# Changing a nanobody at its interface with a DUF3850 protein

The target is a DUF3850 domain-containing protein from a marine sediment metagenome.

Target sequence: MNHELKTWPFYFDEVLLGLKPFEYRENDRGFQPGHTLRLREWNPDRKEYTGRNIHLLITKFWNSIPGLPENYCIMAIRFLRFWEDT

Starting nanobody, numbered sequentially rather than by an antibody scheme: EVQLQASGGGLVQAGGSLRLSCAASRSISDDDFNGWYRQAPGKQRELVASIFGRDNLYYPDSVKGRFAISRDNAENTVYLQMNSLKPEDTAVYYCNTIDSDDNEFWGQGTQVTVSS

The predicted pose of the binder on its target:
Amino acid sequence: MNHELKTWPFYFDEVLLGLKPFEYRENDRGFQPGHTLRLREWNPDRKEYTGRNIHLLITKFWNSIPGLPENYCIMAIRFLRFWEDT
Amino acid sequence: EVQLQASGGGLVQAGGSLRLSCAASRSISDDDFNGWYRQAPGKQRELVASIFGRDNLYYPDSVKGRFAISRDNAENTVYLQMNSLKPEDTAVYYCNTIDSDDNEFWGQGTQVTVSS
């Protein structure tokens, strides 16, 4: 299953540069290991998508860590590819 | 539309090997993600192998060193070589493709049964 996620430029760049090998967010999509993510970069100042994208593989999943908000999860991610919309 | 057909399942003794095939109805490219997944009764579907491009391979620890995924773009087919099979590998195995336009397609499952 492939999930599309809105991602602010700072966090998008951290993933792209390999500095953020995880995703932390509400588990509103039923994320699981083996699912894929399409991160779509969203510019909050311009209120538009920038056209930059990252495809990721979820390799591990946690939802029961002390201090984690209810219905939130952490996902380990593996970089697959980067592309720009045409 | 991409149609995927998984085949090659069957009954095998522990320690044996099987090779699964996932034939695609269209060209497979290096920009595609291809994965093999399995689901045993009462369990969640889990990834057992994936390939992106030519050399971006991933295996979970439960199968690493025993399973090998490969892609033959000329034959439009993705393979899963399963060696040193164990009874806990018993499951229905599924293949998928995510193409360069971010469209996801799934094959029908093929049953693998490993007897002790």
């Amino acid at each position: 299953m492939n999930h599309e996620l809105k991602t602010w430029p700072f966090y998008f760049d951290e993933v792209l540069l390999g500095l953020k090998p995880f995703e932390y967010r509400e588990n509103d999509r039923g994320f699981q290991p083996g699912h894929t993510l399409r991160l779509r970069e969203w510019n909050p100042d311009r209120k538009e998508y920038t056209g930059r994208n990252i495809h990721l593989l979820i390799t591990k999943f946690w939802n029961s860590i002390p201090g984690l908000p209810e219905n939130y999860c952490i996902m380990a991610i593996r970089f697959l590819r980067f592309w720009e919309d045409t | 539309e991409v149609q995927l057909q998984a085949s090659g399942g069957g009954l095998v003794q522990a320690g044996g090997s099987l090779r699964l095939s996932c034939a695609a109805s269209r060209s497979i490219s290096d920009d595609d993600f291809n994965g093999w997944y399995r689901q045993a009764p009462g369990k969640q579907r889990e990834l057992v192998a994936s390939i992106f491009g030519r050399d971006n391979l991933y295996y979970p620890d439960s199968v690493k060193g025993r399973f090998a995924i490969s892609r033959d773009n000329a034959e439009n087919t993705v393979y899963l070589q399963m060696n040193s099979l164990k009874p806990e590998d018993t499951a229905v195995y599924y293949c998928n493709t995510i193409d360069s336009d971010d469209n996801e397609f799934w094959g029908q499952g093929t049953q693998v049964t490993v007897s002790s």

All structures and binding effects here come from computer prediction, not from laboratory measurement.

## The target's N-terminus and the binder's CDR2

What does E104G do? In the binder's CDR3, E104 lies against target M1 and hydrogen-bonds to the backbone of M1 and N2.

Prediction: The mutant binds worse, with no reliable placement on the target. Glycine has no side chain to hold the target's N-terminus, and it may also loosen the loop.

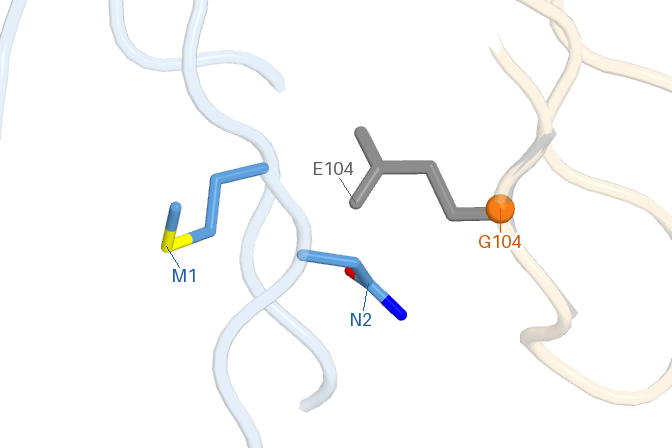
E104G overlaid on the parent's pose near target M1 and N2, with the old side chain gray, the new residue orange and target residues blue. In every panel, a dashed line is a polar contact in that particular model; the description keeps to bonds found in a majority of the models.

How does Y58D fare? The binder's Y58, in CDR2, rests against target L57, T59 and R78.

Prediction: Binding weakens, and the docking becomes uncertain. Aspartate could in principle pair with R78, but it probably cannot replace the ring's broad surface.

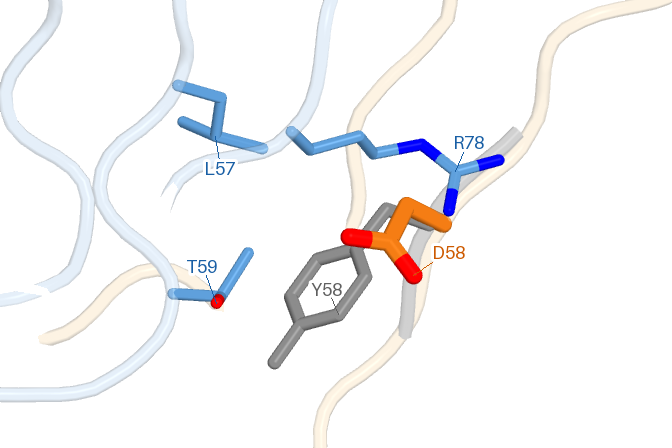
Y58D overlaid on the parent's pose, beside target L57, T59 and R78.

What happens with L57I, D99T and S100E together? The binder's own L57, in CDR2, hydrogen-bonds through its backbone to target R78. In CDR3, D99 grazes target R81, while S100 makes a backbone hydrogen bond to it.

Prediction: This mutant binds better and becomes the parent. I57 and E100 keep the backbone bonds, T99 has no consistent contact, and binder Y58 gains a hydrogen bond to the target's T59 backbone. The loops may sit more favorably, but no single change can be credited.

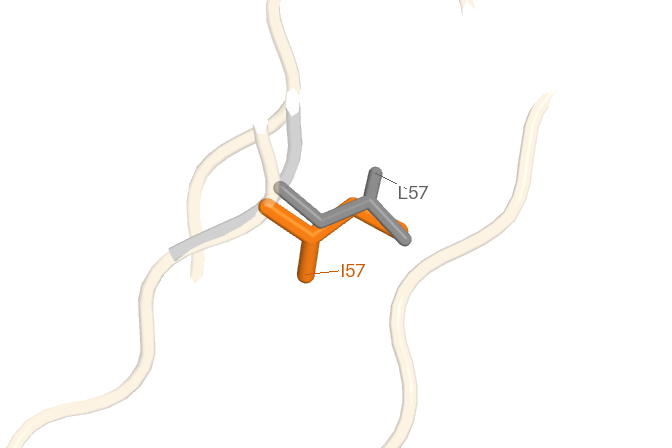
The binder's L57I change, with no target residue close enough to be drawn.

What about Y58R? In the new parent, binder Y58 touches target L57, T59 and R78 and bonds to the T59 backbone.

Prediction: Far worse binding, without a well-defined complex. Arginine gives up the aromatic ring and brings a positive charge near target R78, both plausible costs.

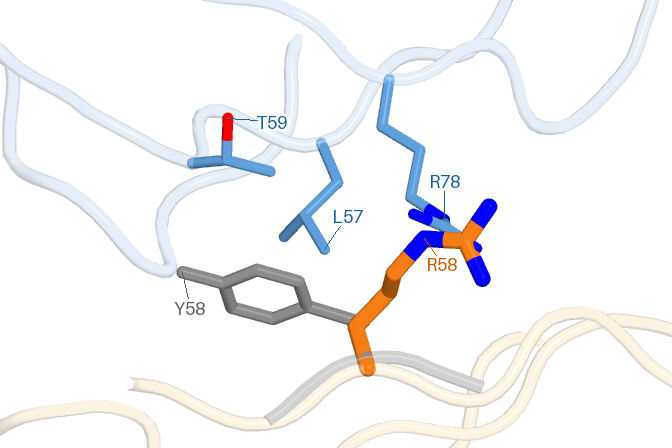
Y58R overlaid on the parent's pose, next to target L57, T59 and R78.

How do S50Y, Y58F and I98A work in combination? Binder S50, in CDR2, only brushes target L57, and Y58 covers L57, T59 and R78. In CDR3, I98 meets target N2, T36 and H55.

Prediction: The mutant binds much worse, and its position is unresolved. Tyrosine may crowd position 50 and alanine may leave a gap at 98, though this mutant cannot separate the effects.

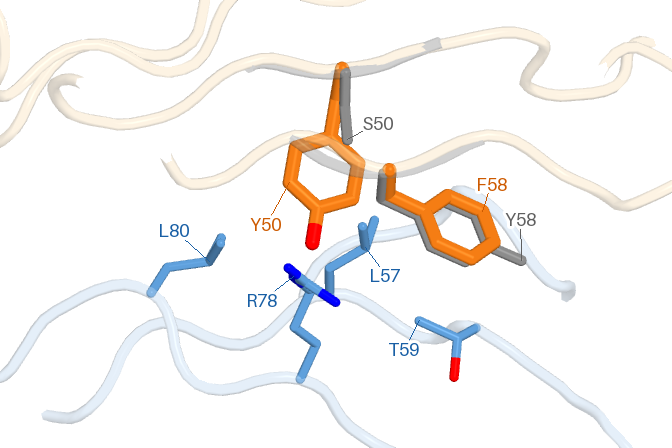
Y58F and S50Y overlaid on the parent's pose, with target L57, T59, R78 and L80.

## Contacts across the CDR loops

What follows from F52L, N56Y and D102T? In the binder's CDR2, F52 leans on target L80 and R81, and N56 hydrogen-bonds to R78 and the F79 backbone. In CDR3, D102 bonds to target N2 and forms a salt bridge with R38.

Prediction: Binding falls sharply, and no dependable pose emerges. Replacing the small, polar N56 with a bulky ring is one possible cause, but it is not tested alone.

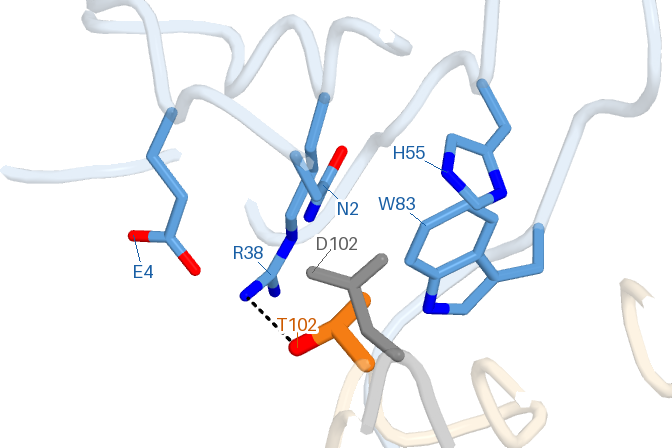
D102T among target N2, E4, R38, H55 and W83.

Where do F33G, I98L and E104I lead? The binder's F33, in CDR1, sits against target T36, L57 and L80. Binder I98 touches N2, T36 and H55, and E104 holds the target's N-terminus.

Prediction: To far worse binding, with the docking in doubt. Together the changes remove a ring, reshape a hydrophobic contact and eliminate a hydrogen-bonding side chain. Any of these could contribute.

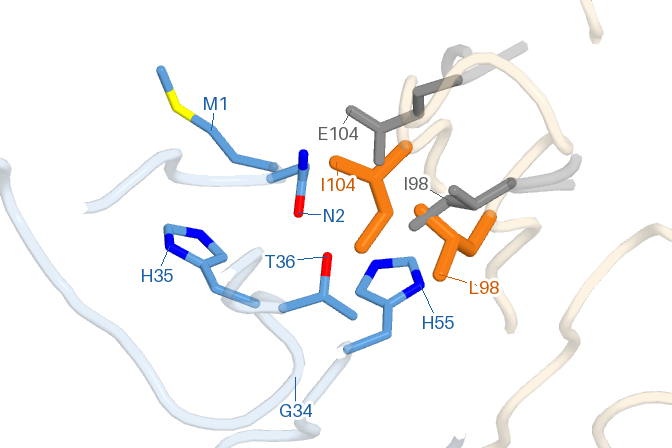
I98L and E104I, with target residues including M1, N2, T36 and H55.

What is the effect of F52P? It replaces the binder ring that contacts target L80 and R81.

Prediction: The mutant binds far worse and has no settled orientation. Proline restricts the backbone and lacks an amide hydrogen, so a distorted CDR2 may matter more than the missing ring.

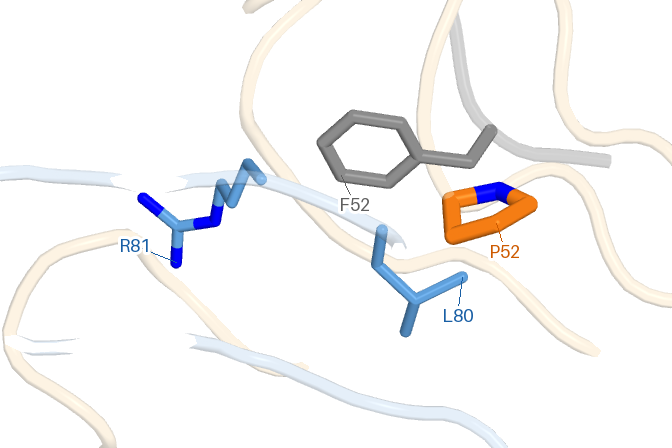
F52P beside target L80 and R81.

How does the interface respond to I98Y? The binder's isoleucine fits against target N2, T36 and H55.

Prediction: A large loss of binding, with no trustworthy pose. A long, rigid tyrosine probably does not fit the space occupied by a compact, branched side chain.

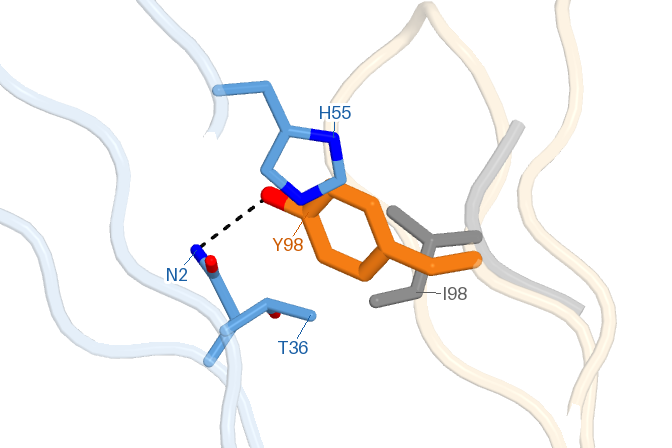
I98Y near target N2, T36 and H55.

## The patch around target L57

What does Y58E do? Glutamate replaces the binder tyrosine that spans target L57, T59 and R78 and bonds to the T59 backbone.

Prediction: This mutant binds much worse, again without a clear pose. Both negative and positive side chains have now fared poorly here, suggesting that the ring matters more than charge pairing with R78.

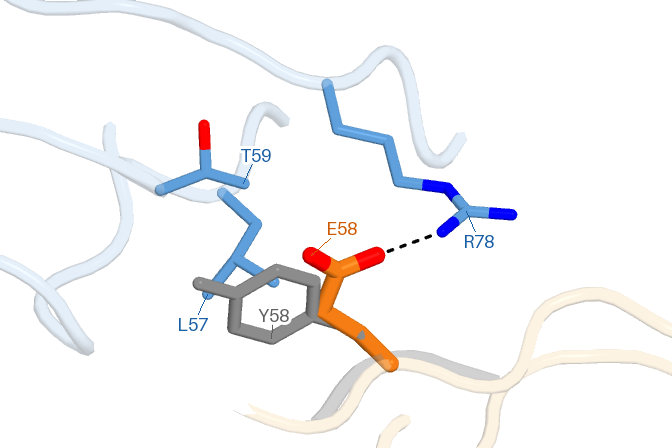
Y58E facing target L57, T59 and R78.

And Y58F on its own? This change removes the hydroxyl from the binder ring lying across target L57, T59 and R78.

Prediction: Binding is about the same, and the parent stays. F58 keeps the packing but loses the hydrogen bond to T59, so that bond appears dispensable. The earlier loss with S50Y, Y58F and I98A therefore more likely comes from the other changes.

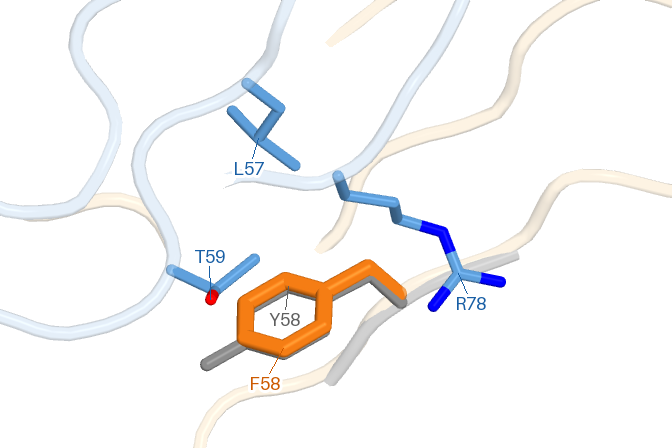
Y58F alongside target L57, T59 and R78.

How does Y58I compare? Here an aliphatic side chain takes over from the binder tyrosine at target L57, T59 and R78.

Prediction: It binds far worse than the parent and cannot be placed with confidence. Hydrophobicity alone seems insufficient. The site apparently needs the reach and flat face that tyrosine and phenylalanine share.

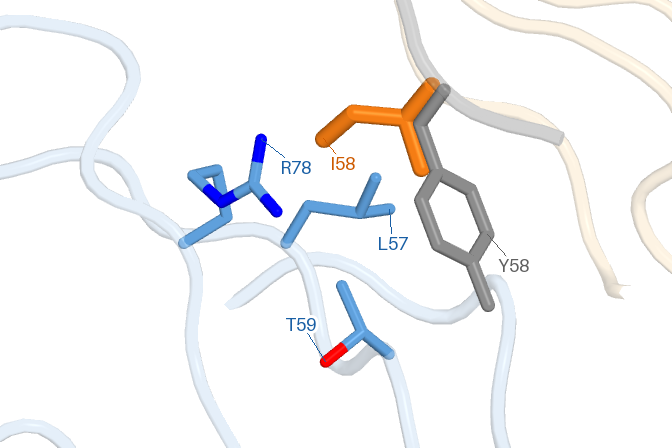
Y58I with target L57, T59 and R78.

What happens with F33Y? It adds a hydroxyl to the binder ring nestled among target T36, L57 and L80.

Prediction: Binding is much weaker, and the complex is poorly defined. Unlike position 58, this site distinguishes the two aromatics, perhaps because the hydroxyl has no room or would be buried without a partner.

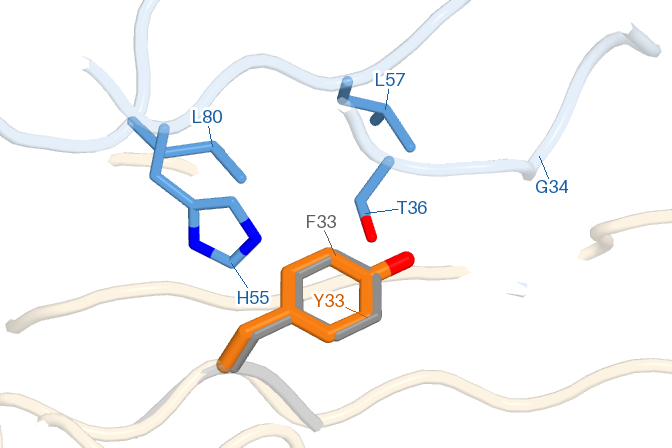
F33Y surrounded by target G34, T36, H55, L57 and L80.

## Around target R38, L80 and R81

What comes of D102M? Binder D102 hydrogen-bonds to target N2 and lies against R38, forming a salt bridge with it.

Prediction: The mutant binds far better and is the new parent. M102 gives up both polar interactions and settles against target R38, H55 and W83. Elsewhere, binder D31 gains contact with target R81, and I98 loses contact with N2. Methionine probably wins by covering the nearby rings and the nonpolar part of arginine, whereas an exposed salt bridge competes with water and may be worth little.

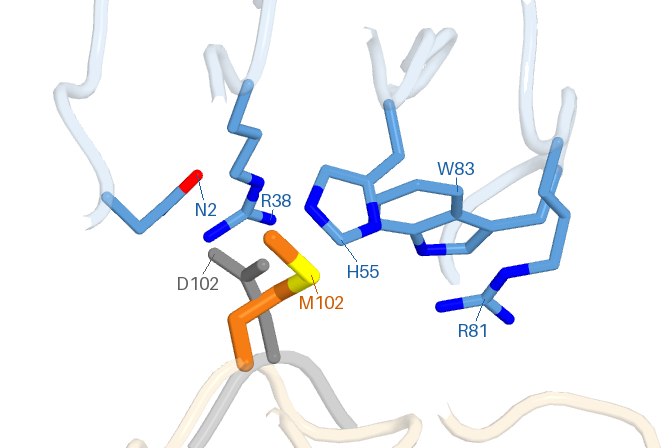
D102M among target N2, R38, H55, R81 and W83.

What does F52L do alone? The binder's phenylalanine rests on target L80 and R81.

Prediction: Binding improves, and this change is carried forward too. L52 keeps those contacts, binder D31 gains a backbone hydrogen bond to target R81, and F33 now reaches target H55. The smaller side chain may let CDR1 settle closer. F52L thus seems an unlikely cause of the earlier loss with N56Y and D102T, although the parent was different then.

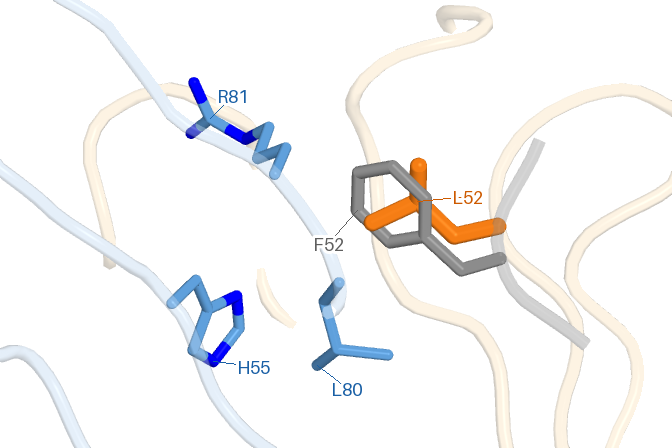
F52L near target H55, L80 and R81.

How does E100D fare? It shortens a binder residue whose backbone hydrogen-bonds to target R81.

Prediction: There is little difference in binding, so E100 stays. D100 makes the same bond, as serine did at the start, which fits a contact that depends on the main chain.

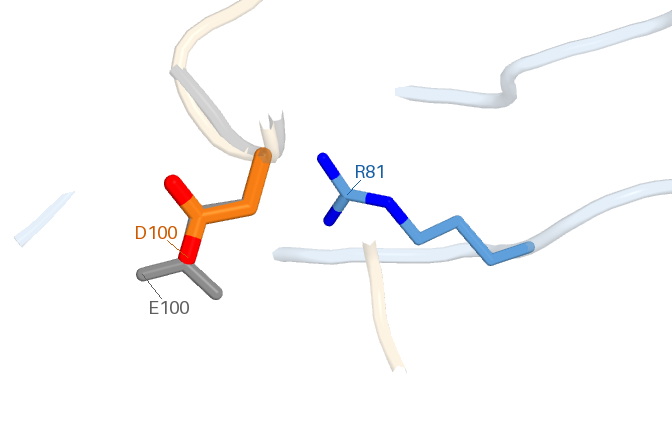
E100D next to target R81.

What about L52T? A smaller, polar residue replaces the binder leucine touching target L80 and R81.

Prediction: The mutant binds about as well as the parent, which keeps L52. T52 makes only glancing contact with L80, so the contacts do not explain the tie. Close packing here may be optional, provided the loop keeps its shape.

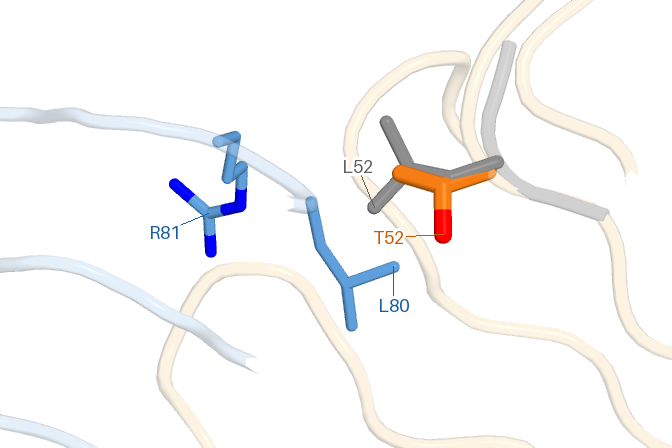
L52T beside target L80 and R81.

What do S50Y, L52V and E104S do together? Binder S50 skims target L57, L52 contacts L80 and R81, and E104 bonds to the backbone of M1 and N2.

Prediction: Far worse binding, with no convincing arrangement of the two proteins. Valine resembles the tolerated threonine in shape, so crowding at 50 or a weakened hold at 104 seems more likely. Neither is isolated here.

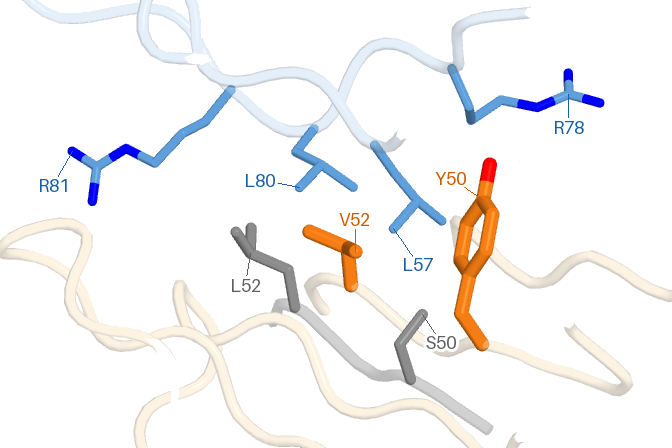
S50Y and L52V, with target L57, R78, L80 and R81.

What is the result of F33S? In this parent, the binder's F33 contacts target T36, H55, L57 and L80.

Prediction: The mutant binds much worse. S33 only just reaches H55, and the interface shifts. Binder D31 loses target R81, Y37 moves its hydrogen bond from the target's G34 backbone to that of M1, and L52 and N56 pick up packing against target L57 and L80, respectively. The ring probably anchors its neighbors as well as covering the patch.

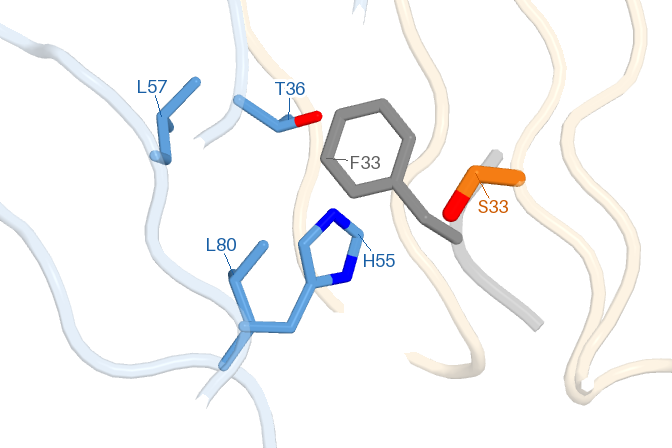
F33S facing target T36, H55, L57 and L80.

## The whole interface

The best design carries F52L, L57I, D99T, S100E and D102M. It is predicted to bind far better than the starting nanobody, with a confidently modelled interface.

Its sequence: EVQLQASGGGLVQAGGSLRLSCAASRSISDDDFNGWYRQAPGKQRELVASILGRDNIYYPDSVKGRFAISRDNAENTVYLQMNSLKPEDTAVYYCNTITEDMNEFWGQGTQVTVSS

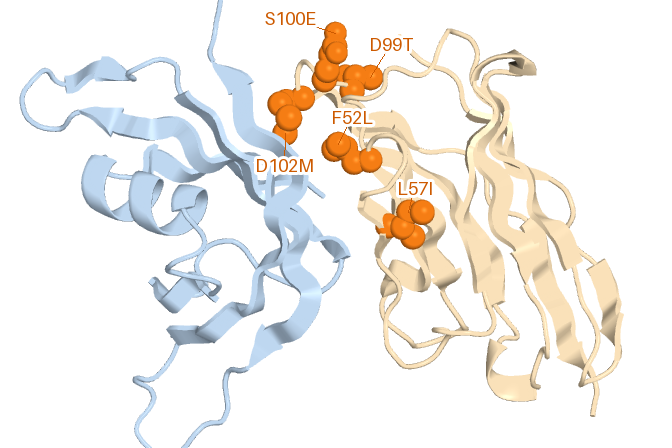
The final complex, with the target pale blue, the binder pale orange and side chains that differ from the start as orange spheres.

The predictions favor a binder that covers the target's strands with well-fitted nonpolar side chains. That means phenylalanine at binder position 33 against target T36, H55, L57 and L80, and tyrosine or phenylalanine at 58 across L57, T59 and R78. Methionine at 102, against R38, H55 and W83, gives the largest predicted gain. Isoleucine suits 98, and leucine or threonine suits 52.

Hydrogen bonds complete the modelled interface. Binder E104 holds the target's N-terminus, N56 bonds to R78 and the F79 and L80 backbone, and the binder backbone at 31, 57 and 100 engages R81 or R78. Framework Y37 and L47 also meet the target around G34, though neither is varied here.

The predictions argue against non-aromatic residues at 58, tyrosine or serine at 33, tyrosine at 98, proline at 52 and glycine at 104. Tyrosine at 50 or 56 is suspect, but only from combined changes. Near this target's arginines, the predictions favor shape and packing over simply supplying an opposite charge.